# Mutations in a minibinder against glutamyl-tRNA amidotransferase

The site on glutamyl-tRNA amidotransferase from Candidatus Glassbacteria poses a problem of mixed chemistry: a binder must cover nonpolar side chains on a helical surface while accommodating the polar and charged groups among them. All structures and binding outcomes described here are computed predictions, not measurements.

Target sequence: MSLEERVLEDLKNAMKARDELSTAVLRMLKSQLLLKKTEKDGSKELSDETVQQVFASYAKKIAEAIEQFKAGKREDLVSRHEAELKVIQRYLPEAAGEAEIKAVIEEVIQQTGASGPADMGKVMGQVMGRLKGRADGKLLNQIVRQRLAGN

Starting 63-residue minibinder: MSSGWSKEERIRRLKEGIKIVKRYAKIAKKLAKEFPGNPFFRILLNAFIEFKFYLMRLLAPVL

The predicted pose of the binder on its target:
Amino acid sequence: MSLEERVLEDLKNAMKARDELSTAVLRMLKSQLLLKKTEKDGSKELSDETVQQVFASYAKKIAEAIEQFKAGKREDLVSRHEAELKVIQRYLPEAAGEAEIKAVIEEVIQQTGASGPADMGKVMGQVMGRLKGRADGKLLNQIVRQRLAGN
Amino acid sequence: MSSGWSKEERIRRLKEGIKIVKRYAKIAKKLAKEFPGNPFFRILLNAFIEFKFYLMRLLAPVL
């Protein structure tokens, strides 16, 4: 069963169960896939990799909105969107934990002999390859930059 | 009210509305940064973000 088929089946089940939160989120995920298909000329099934990328992009938009709602002290919207994000995360690979990220970064630095900001590109290339999308590129850049600048 | 609009026209108008609201959210965000002592711009930004999601929820079932 493809990831797209799983989402569509879960949507039907959420509707039957009258699970309003899951229904709303799964409907939105389905719509994001339909929009992606119009880019591809209404073509065939999307690969699981493409489906995950679409869902990850949408989850990132929700996460960014949550940060703005926190800054605006809108805890009601924070709570609602955090619950939505939890539903979406069921369809995404597990993110790399902080300990794994730091271990990968330290290992790459030791293997490359990186010592300063000039080595950023070399380190980032290898770190991103090892983590393979399980960590946000902006976050990785921040951590690597801090490590190379200050130890 | 919208008795003459086709499904395709409703989709087009909702997509355009989302695009417009995204633009206003960007402006409100810049203003909130430029004038941090004025809470109105943060309130406006949050309203545009939530309105964007509302429009997306209206679009989803029509697709």

The binder initially makes most of its contacts through helix 2. Each trial mutates the template, meaning the best design so far. Residues belong to the binder unless assigned to the target.

Trial 1. The prediction for Lys15→Ala with Met56→Ile is strongly unfavorable for binding. In the template, Met56 rests against target Met28 and Tyr58, while Lys15 on helix 1 grazes target Leu35. The variant cannot be placed reliably. Branched isoleucine may fit less well than flexible methionine, but either mutation could be responsible.

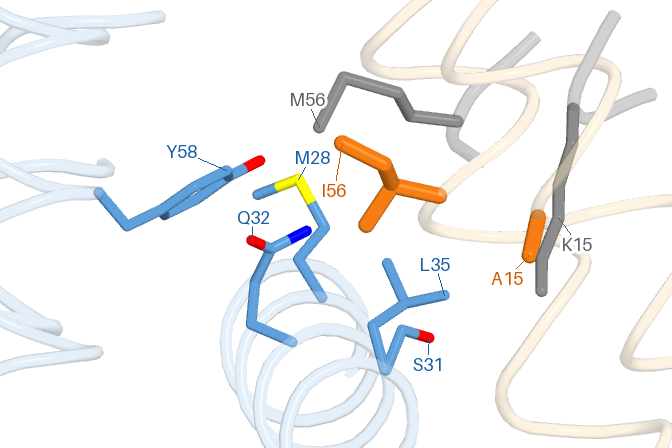
Met56→Ile and Lys15→Ala near target Met28, Leu35 and Tyr58, with old side chains gray, new ones orange and target residues blue. Dashes in these pictures mark polar contacts in a single prediction; the text follows the consensus of the predictions, so the two can differ.

Trial 2. The predicted effect of Asn46→Ser, Ile49→Tyr, Glu50→Ile and Phe53→Glu on binding, judged against the template, is a large reduction. The original helix 2 residues cover target Phe69, Leu77 and the patch around Ile62 and Ala65. No dependable complex emerges, plausibly in part because a carboxylate replaces the ring covering that nonpolar patch.

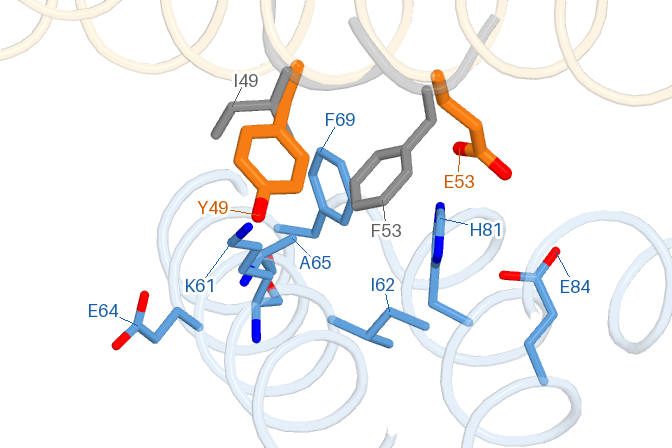
Phe53→Glu and Ile49→Tyr, overlaid on the template's pose, near target Ile62, Ala65 and Phe69.

Trial 3. The variant with Lys29→Ala, Ile49→Ala, Glu50→Asp and Leu63→Phe is expected to bind far less tightly than the template. Its placement is uncertain. Shorter side chains at 49 and 50 may fail to reach target Phe69 and Leu77, and the terminal phenylalanine may crowd target Ser31 and Leu35.

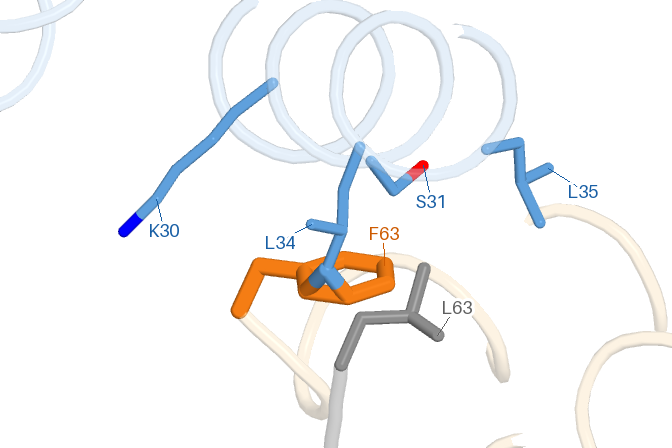
Leu63→Phe beside target Ser31, Leu34 and Leu35.

Trial 4. In modelled binding, the variant with Arg42→Leu and Glu50→Asn is severely impaired. Leu42 touches target Gln68 but cannot reproduce arginine's hydrogen bond to it, and Asn50 gives up target Leu77. The binder shifts, and despite a new salt bridge from Lys29 to target Glu64, Ile49 loses target Gln68 and Phe69, and Phe53 loses target Ile62.

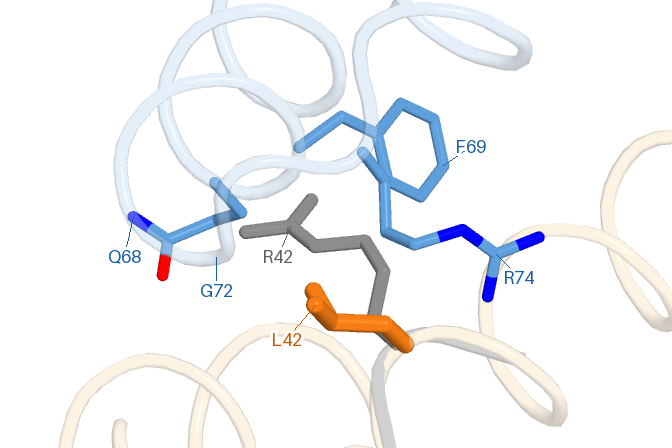
Arg42→Leu near target Gln68, Phe69 and Gly72, with the template overlaid on the new pose.

Trial 5. The prediction for Lys15→Val with Ile49→Val rates the effect on binding as highly unfavorable. No clear binding arrangement remains. Valine at 49 offers target Gln68 and Phe69 less surface, although losing Lys15 may also matter despite its marginal contact.

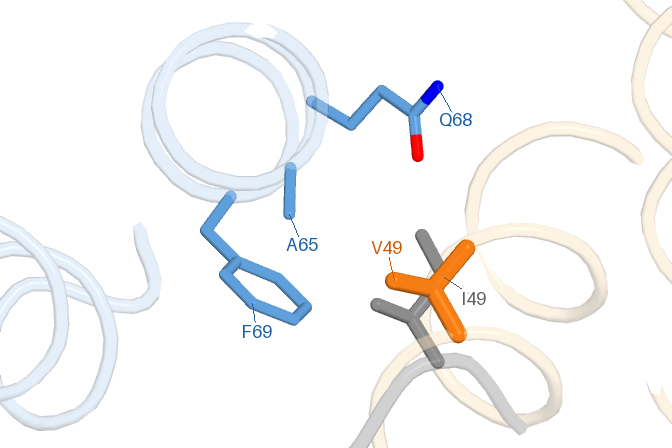
Ile49→Val facing target Ala65, Gln68 and Phe69.

Trial 6. The computed effect of Lys15→Phe, Arg42→Met, Leu45→Phe and Phe53→Tyr on binding is a steep reduction. These mutations remove a hydrogen-bond donor to target Gln68, add bulk beside it and introduce a hydroxyl near target Ile62. Without a reliable structure, the cause stays unresolved.

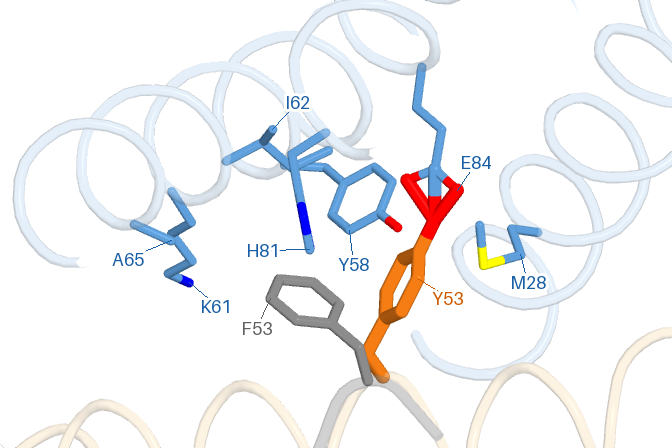
Phe53→Tyr among target Tyr58, Ile62, Ala65 and His81.

Trial 7. The variant with Lys29→Asn and Phe53→Trp is predicted to bind about as tightly as the template. Trp53 keeps phenylalanine's contacts and adds target Met28 and Lys61, but Met56 loses target Tyr58 and Arg57 loses target Met28, possibly cancelling the gain. Position 29 still only brushes target Gln68. Neither mutation is kept.

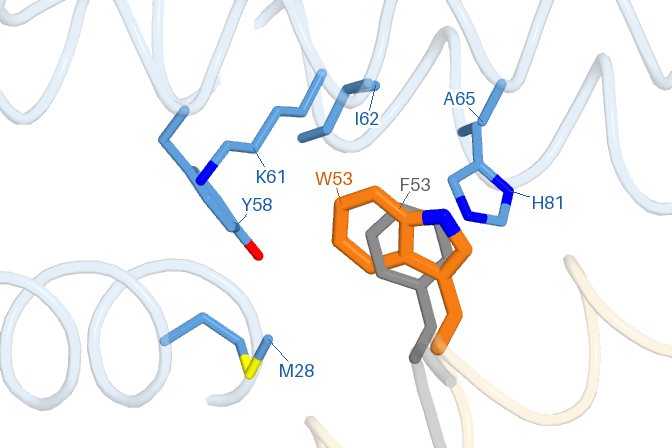
Phe53→Trp with target Met28, Tyr58, Lys61 and Ile62.

Trial 8. Predicted binding of the variant with Asn46→Tyr and Glu50→Ser is greatly impaired. The original residues lie against target Phe69 and Leu77, respectively, and the variant has no trustworthy placement. Tyrosine may be too bulky, or serine too short.

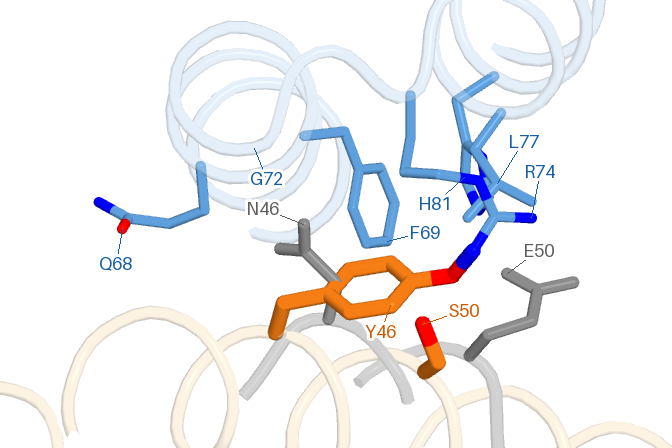
Asn46→Tyr and Glu50→Ser near target Phe69, Arg74 and Leu77.

Trial 9. The prediction for Phe41→Tyr with Asn46→Val is favorable for binding. Position 41 makes no lasting target contact in either form. Val46 meets target Phe69 as asparagine does, and its nonpolar surface probably suits the ring better, though the pair is not separated. Both mutations enter the template.

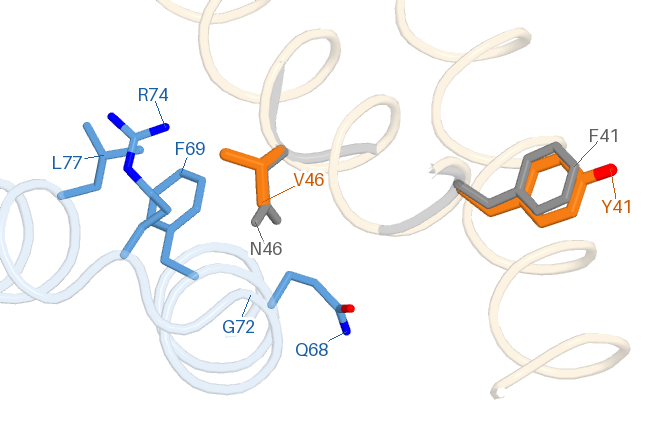
Asn46→Val and Phe41→Tyr, shown with target Phe69, Gly72 and Arg74.

Trial 10. The modelled effect of Leu45→Thr and Ile49→Leu on binding is an improvement. Thr45 stays against target Gln68, while Leu49 keeps target Gln68 and Phe69 and adds Ala65. Glu50 trades a hydrogen bond to target His81 for a salt bridge with target Arg74, Phe53 reaches target Phe69, and Lys29 settles onto target Gln68. The helices appear to seat more snugly, and both mutations are carried forward.

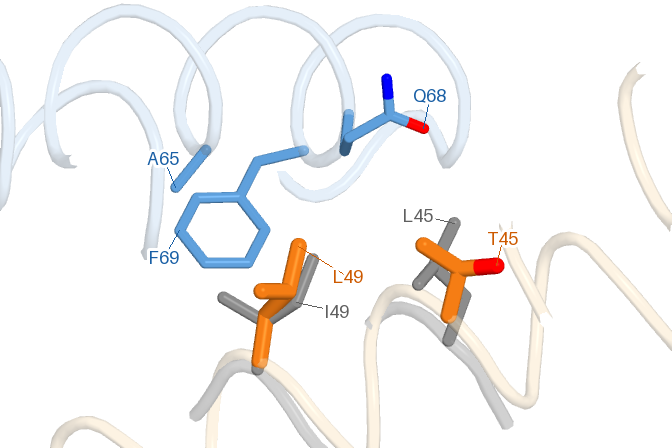
Ile49→Leu and Leu45→Thr against target Ala65, Gln68 and Phe69.

Trial 11. The variant with Leu49→Arg and Phe53→Tyr is expected to bind much more weakly than the template. Both original side chains cover target Ala65 and Phe69. Burying a charge and a hydroxyl there is probably costly, and no convincing complex results.

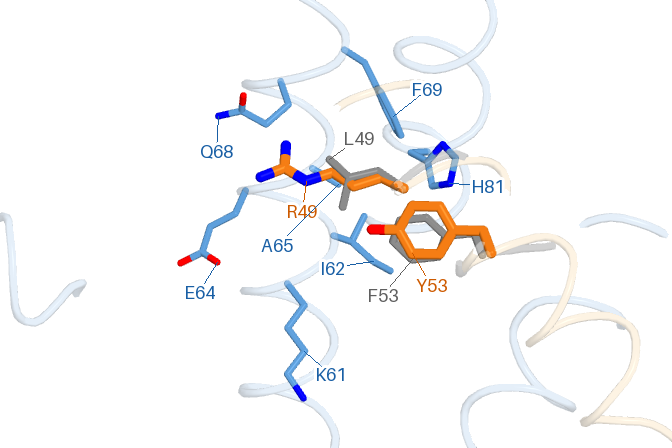
Phe53→Tyr and Leu49→Arg, overlaid on the template's pose, near target Ile62, Ala65 and Phe69.

Trial 12. In computed binding, the variant with Lys29→Gln, Val46→Phe, Leu49→Gln and Leu63→Tyr is badly impaired. Its position on the target is unresolved. Extra bulk at 46 and polarity at 49 may disrupt packing around target Phe69, while Tyr63 may fit poorly against target Ser31 and Leu35.

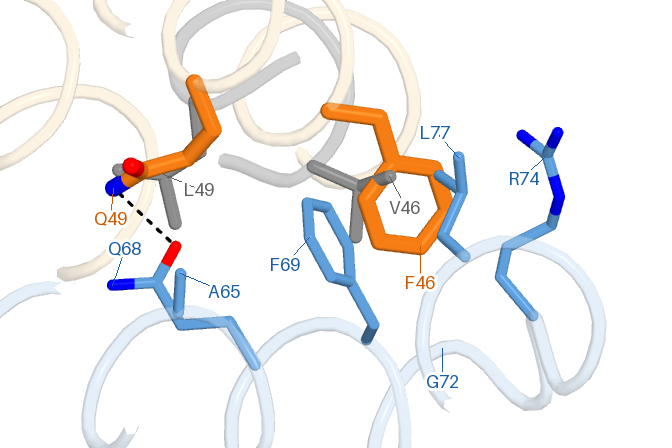
Val46→Phe and Leu49→Gln around target Ala65, Phe69 and Arg74.

Trial 13. The prediction for Phe35→Asn with Leu58→Lys shows essentially no effect on binding. Neither loop position 35 nor helix 2 position 58 steadily touches the target before or after, which likely explains their tolerance of polar residues. The template stands.

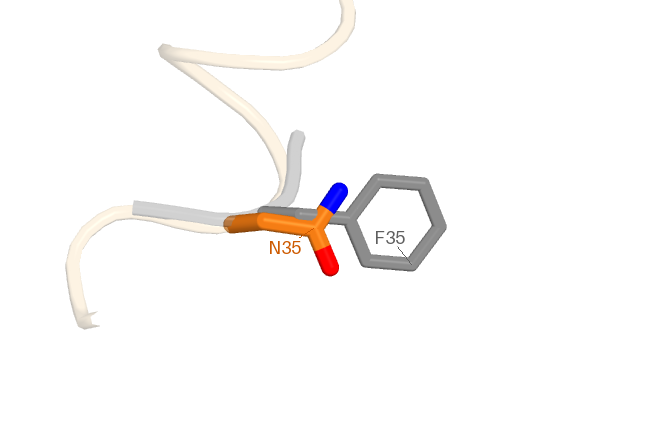
Phe35→Asn, with no target residue near enough to show.

Trial 14. The predicted effect of Met1→Asn, Lys22→Glu, Val46→Ala and Pro61→Asp on binding is an improvement. Glu22 removes a positive charge near target Lys61, plausibly easing repulsion. Ala46 keeps target Phe69 but releases target Arg74, Asp61 skims target Arg27, and Asn1 has no stable contact. Elsewhere, Leu59 gains target Leu35 and Arg57 no longer sits near the like charge of target Arg80, although Arg42 loses its hydrogen bond to target Gln68. No single mutation can be credited, and all four join the template.

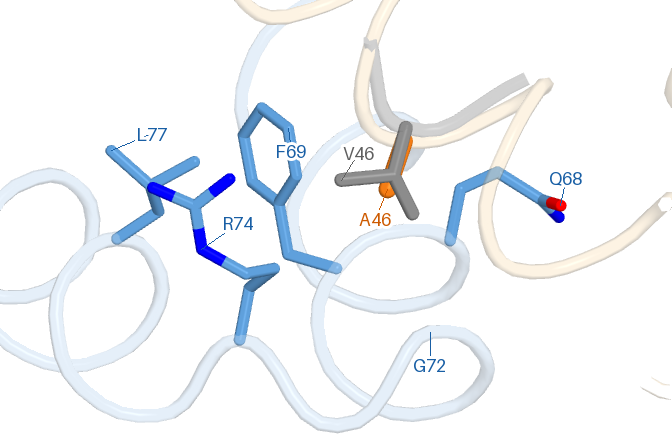
Val46→Ala beside target Phe69 and Arg74.

Trial 15. The variant with Lys29→Asn, Arg42→Tyr, Ile43→Ser and Ala46→Trp is modelled to bind far less tightly than the template. Tyr42 retains target Ala71, but Asn29 loosens from target Gln68 and Ser43 loses a faint contact with target Gly72. Trp46 lies against target Phe69 and Arg74, and may displace the latter from its salt bridge with Glu50. Glu50 instead pairs with target Arg80 and His81, apparently without compensating.

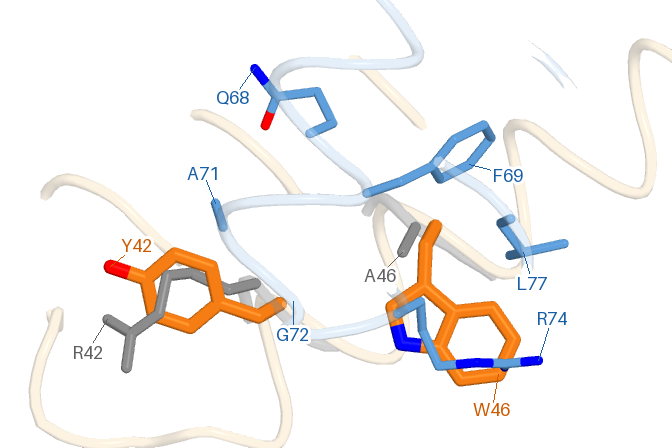
Ala46→Trp and Arg42→Tyr near target Phe69, Ala71 and Arg74.

Trial 16. Predicted binding of the variant with Arg57→Lys and Leu63→Ile is about unchanged. Lys57 largely withdraws from target Met28, while Ile63 adds target Leu34 to Ser31 and Leu35. The changes may offset each other, and neither is retained.

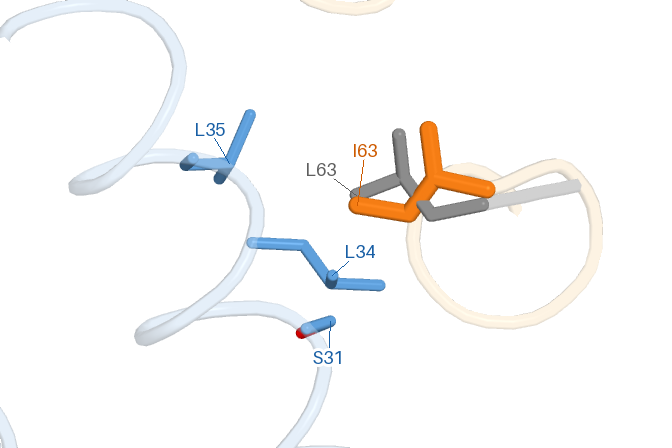
Leu63→Ile against target Ser31, Leu34 and Leu35.

Trial 17. The prediction for Lys29→Glu with Leu59→Glu is roughly neutral for binding. Glu29 and Arg42 both gain hydrogen bonds to target Gln68, and Glu59 maintains leucine's contact with target Leu35. Such bonds may yield little because water competes for them. The template is kept.

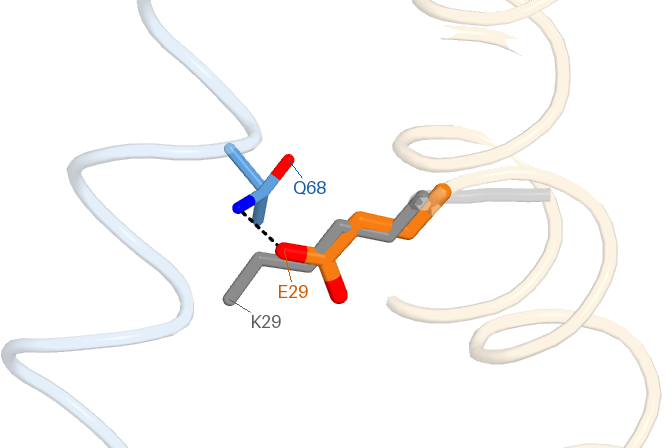
Lys29→Glu next to target Gln68.

Trial 18. The computed effect of Phe53→Leu and Leu63→Lys on binding is a reduction. The binder adopts a different pose, in which position 53 loses target Ile62, Ala65 and Phe69, and position 63 loses target Ser31 and Leu35. Weakening either hydrophobic contact could account for the result.

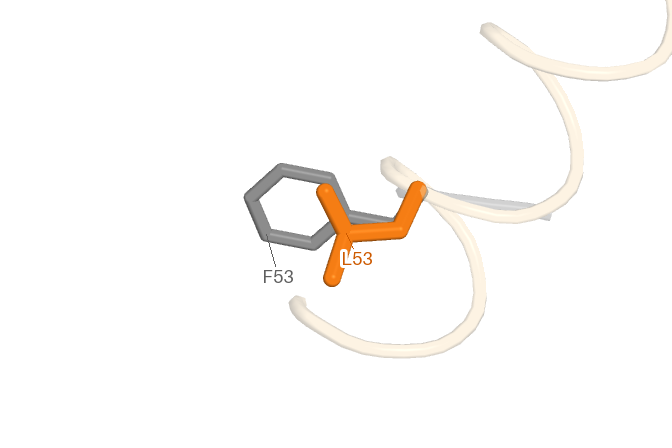
Phe53→Leu, with the template overlaid on the new pose and no target residue near enough to show.

The best design comes from trial 14 and is predicted to bind far better than the start. It carries Met1→Asn, Lys22→Glu, Phe41→Tyr, Leu45→Thr, Asn46→Ala, Ile49→Leu and Pro61→Asp.

Final sequence: NSSGWSKEERIRRLKEGIKIVERYAKIAKKLAKEFPGNPFYRILTAAFLEFKFYLMRLLADVL

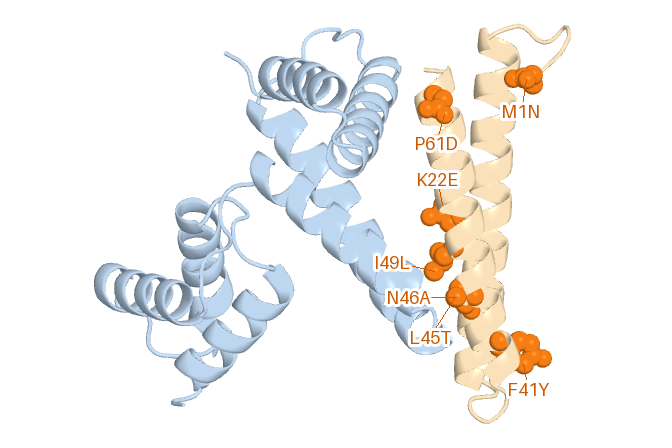
The final complex, with the target pale blue, the binder pale orange and side chains that differ from the start as orange spheres.

The predictions favor a largely hydrophobic stripe along helix 2, although every trial combines mutations, so individual preferences are inferred. At its center are a small nonpolar residue at 46 against target Phe69, leucine at 49 across target Ala65, Gln68 and Phe69, and phenylalanine at 53 by target Ile62, with tryptophan tolerated. Met56 extends the stripe to target Met28 and Tyr58, and leucine or isoleucine at 63 covers target Leu35.

Around the edge, the favored design has Glu50 paired with target Arg74, Arg42 on target Ala71, Thr45 on target Gln68 and no positive charge at 22. The predictions disfavor variants with aromatic bulk at 46, smaller or polar residues at 49, or tyrosine, glutamate or leucine at 53. Every variant replacing Glu50 or Lys15 also fares poorly, though the contacts do not explain a role for Lys15.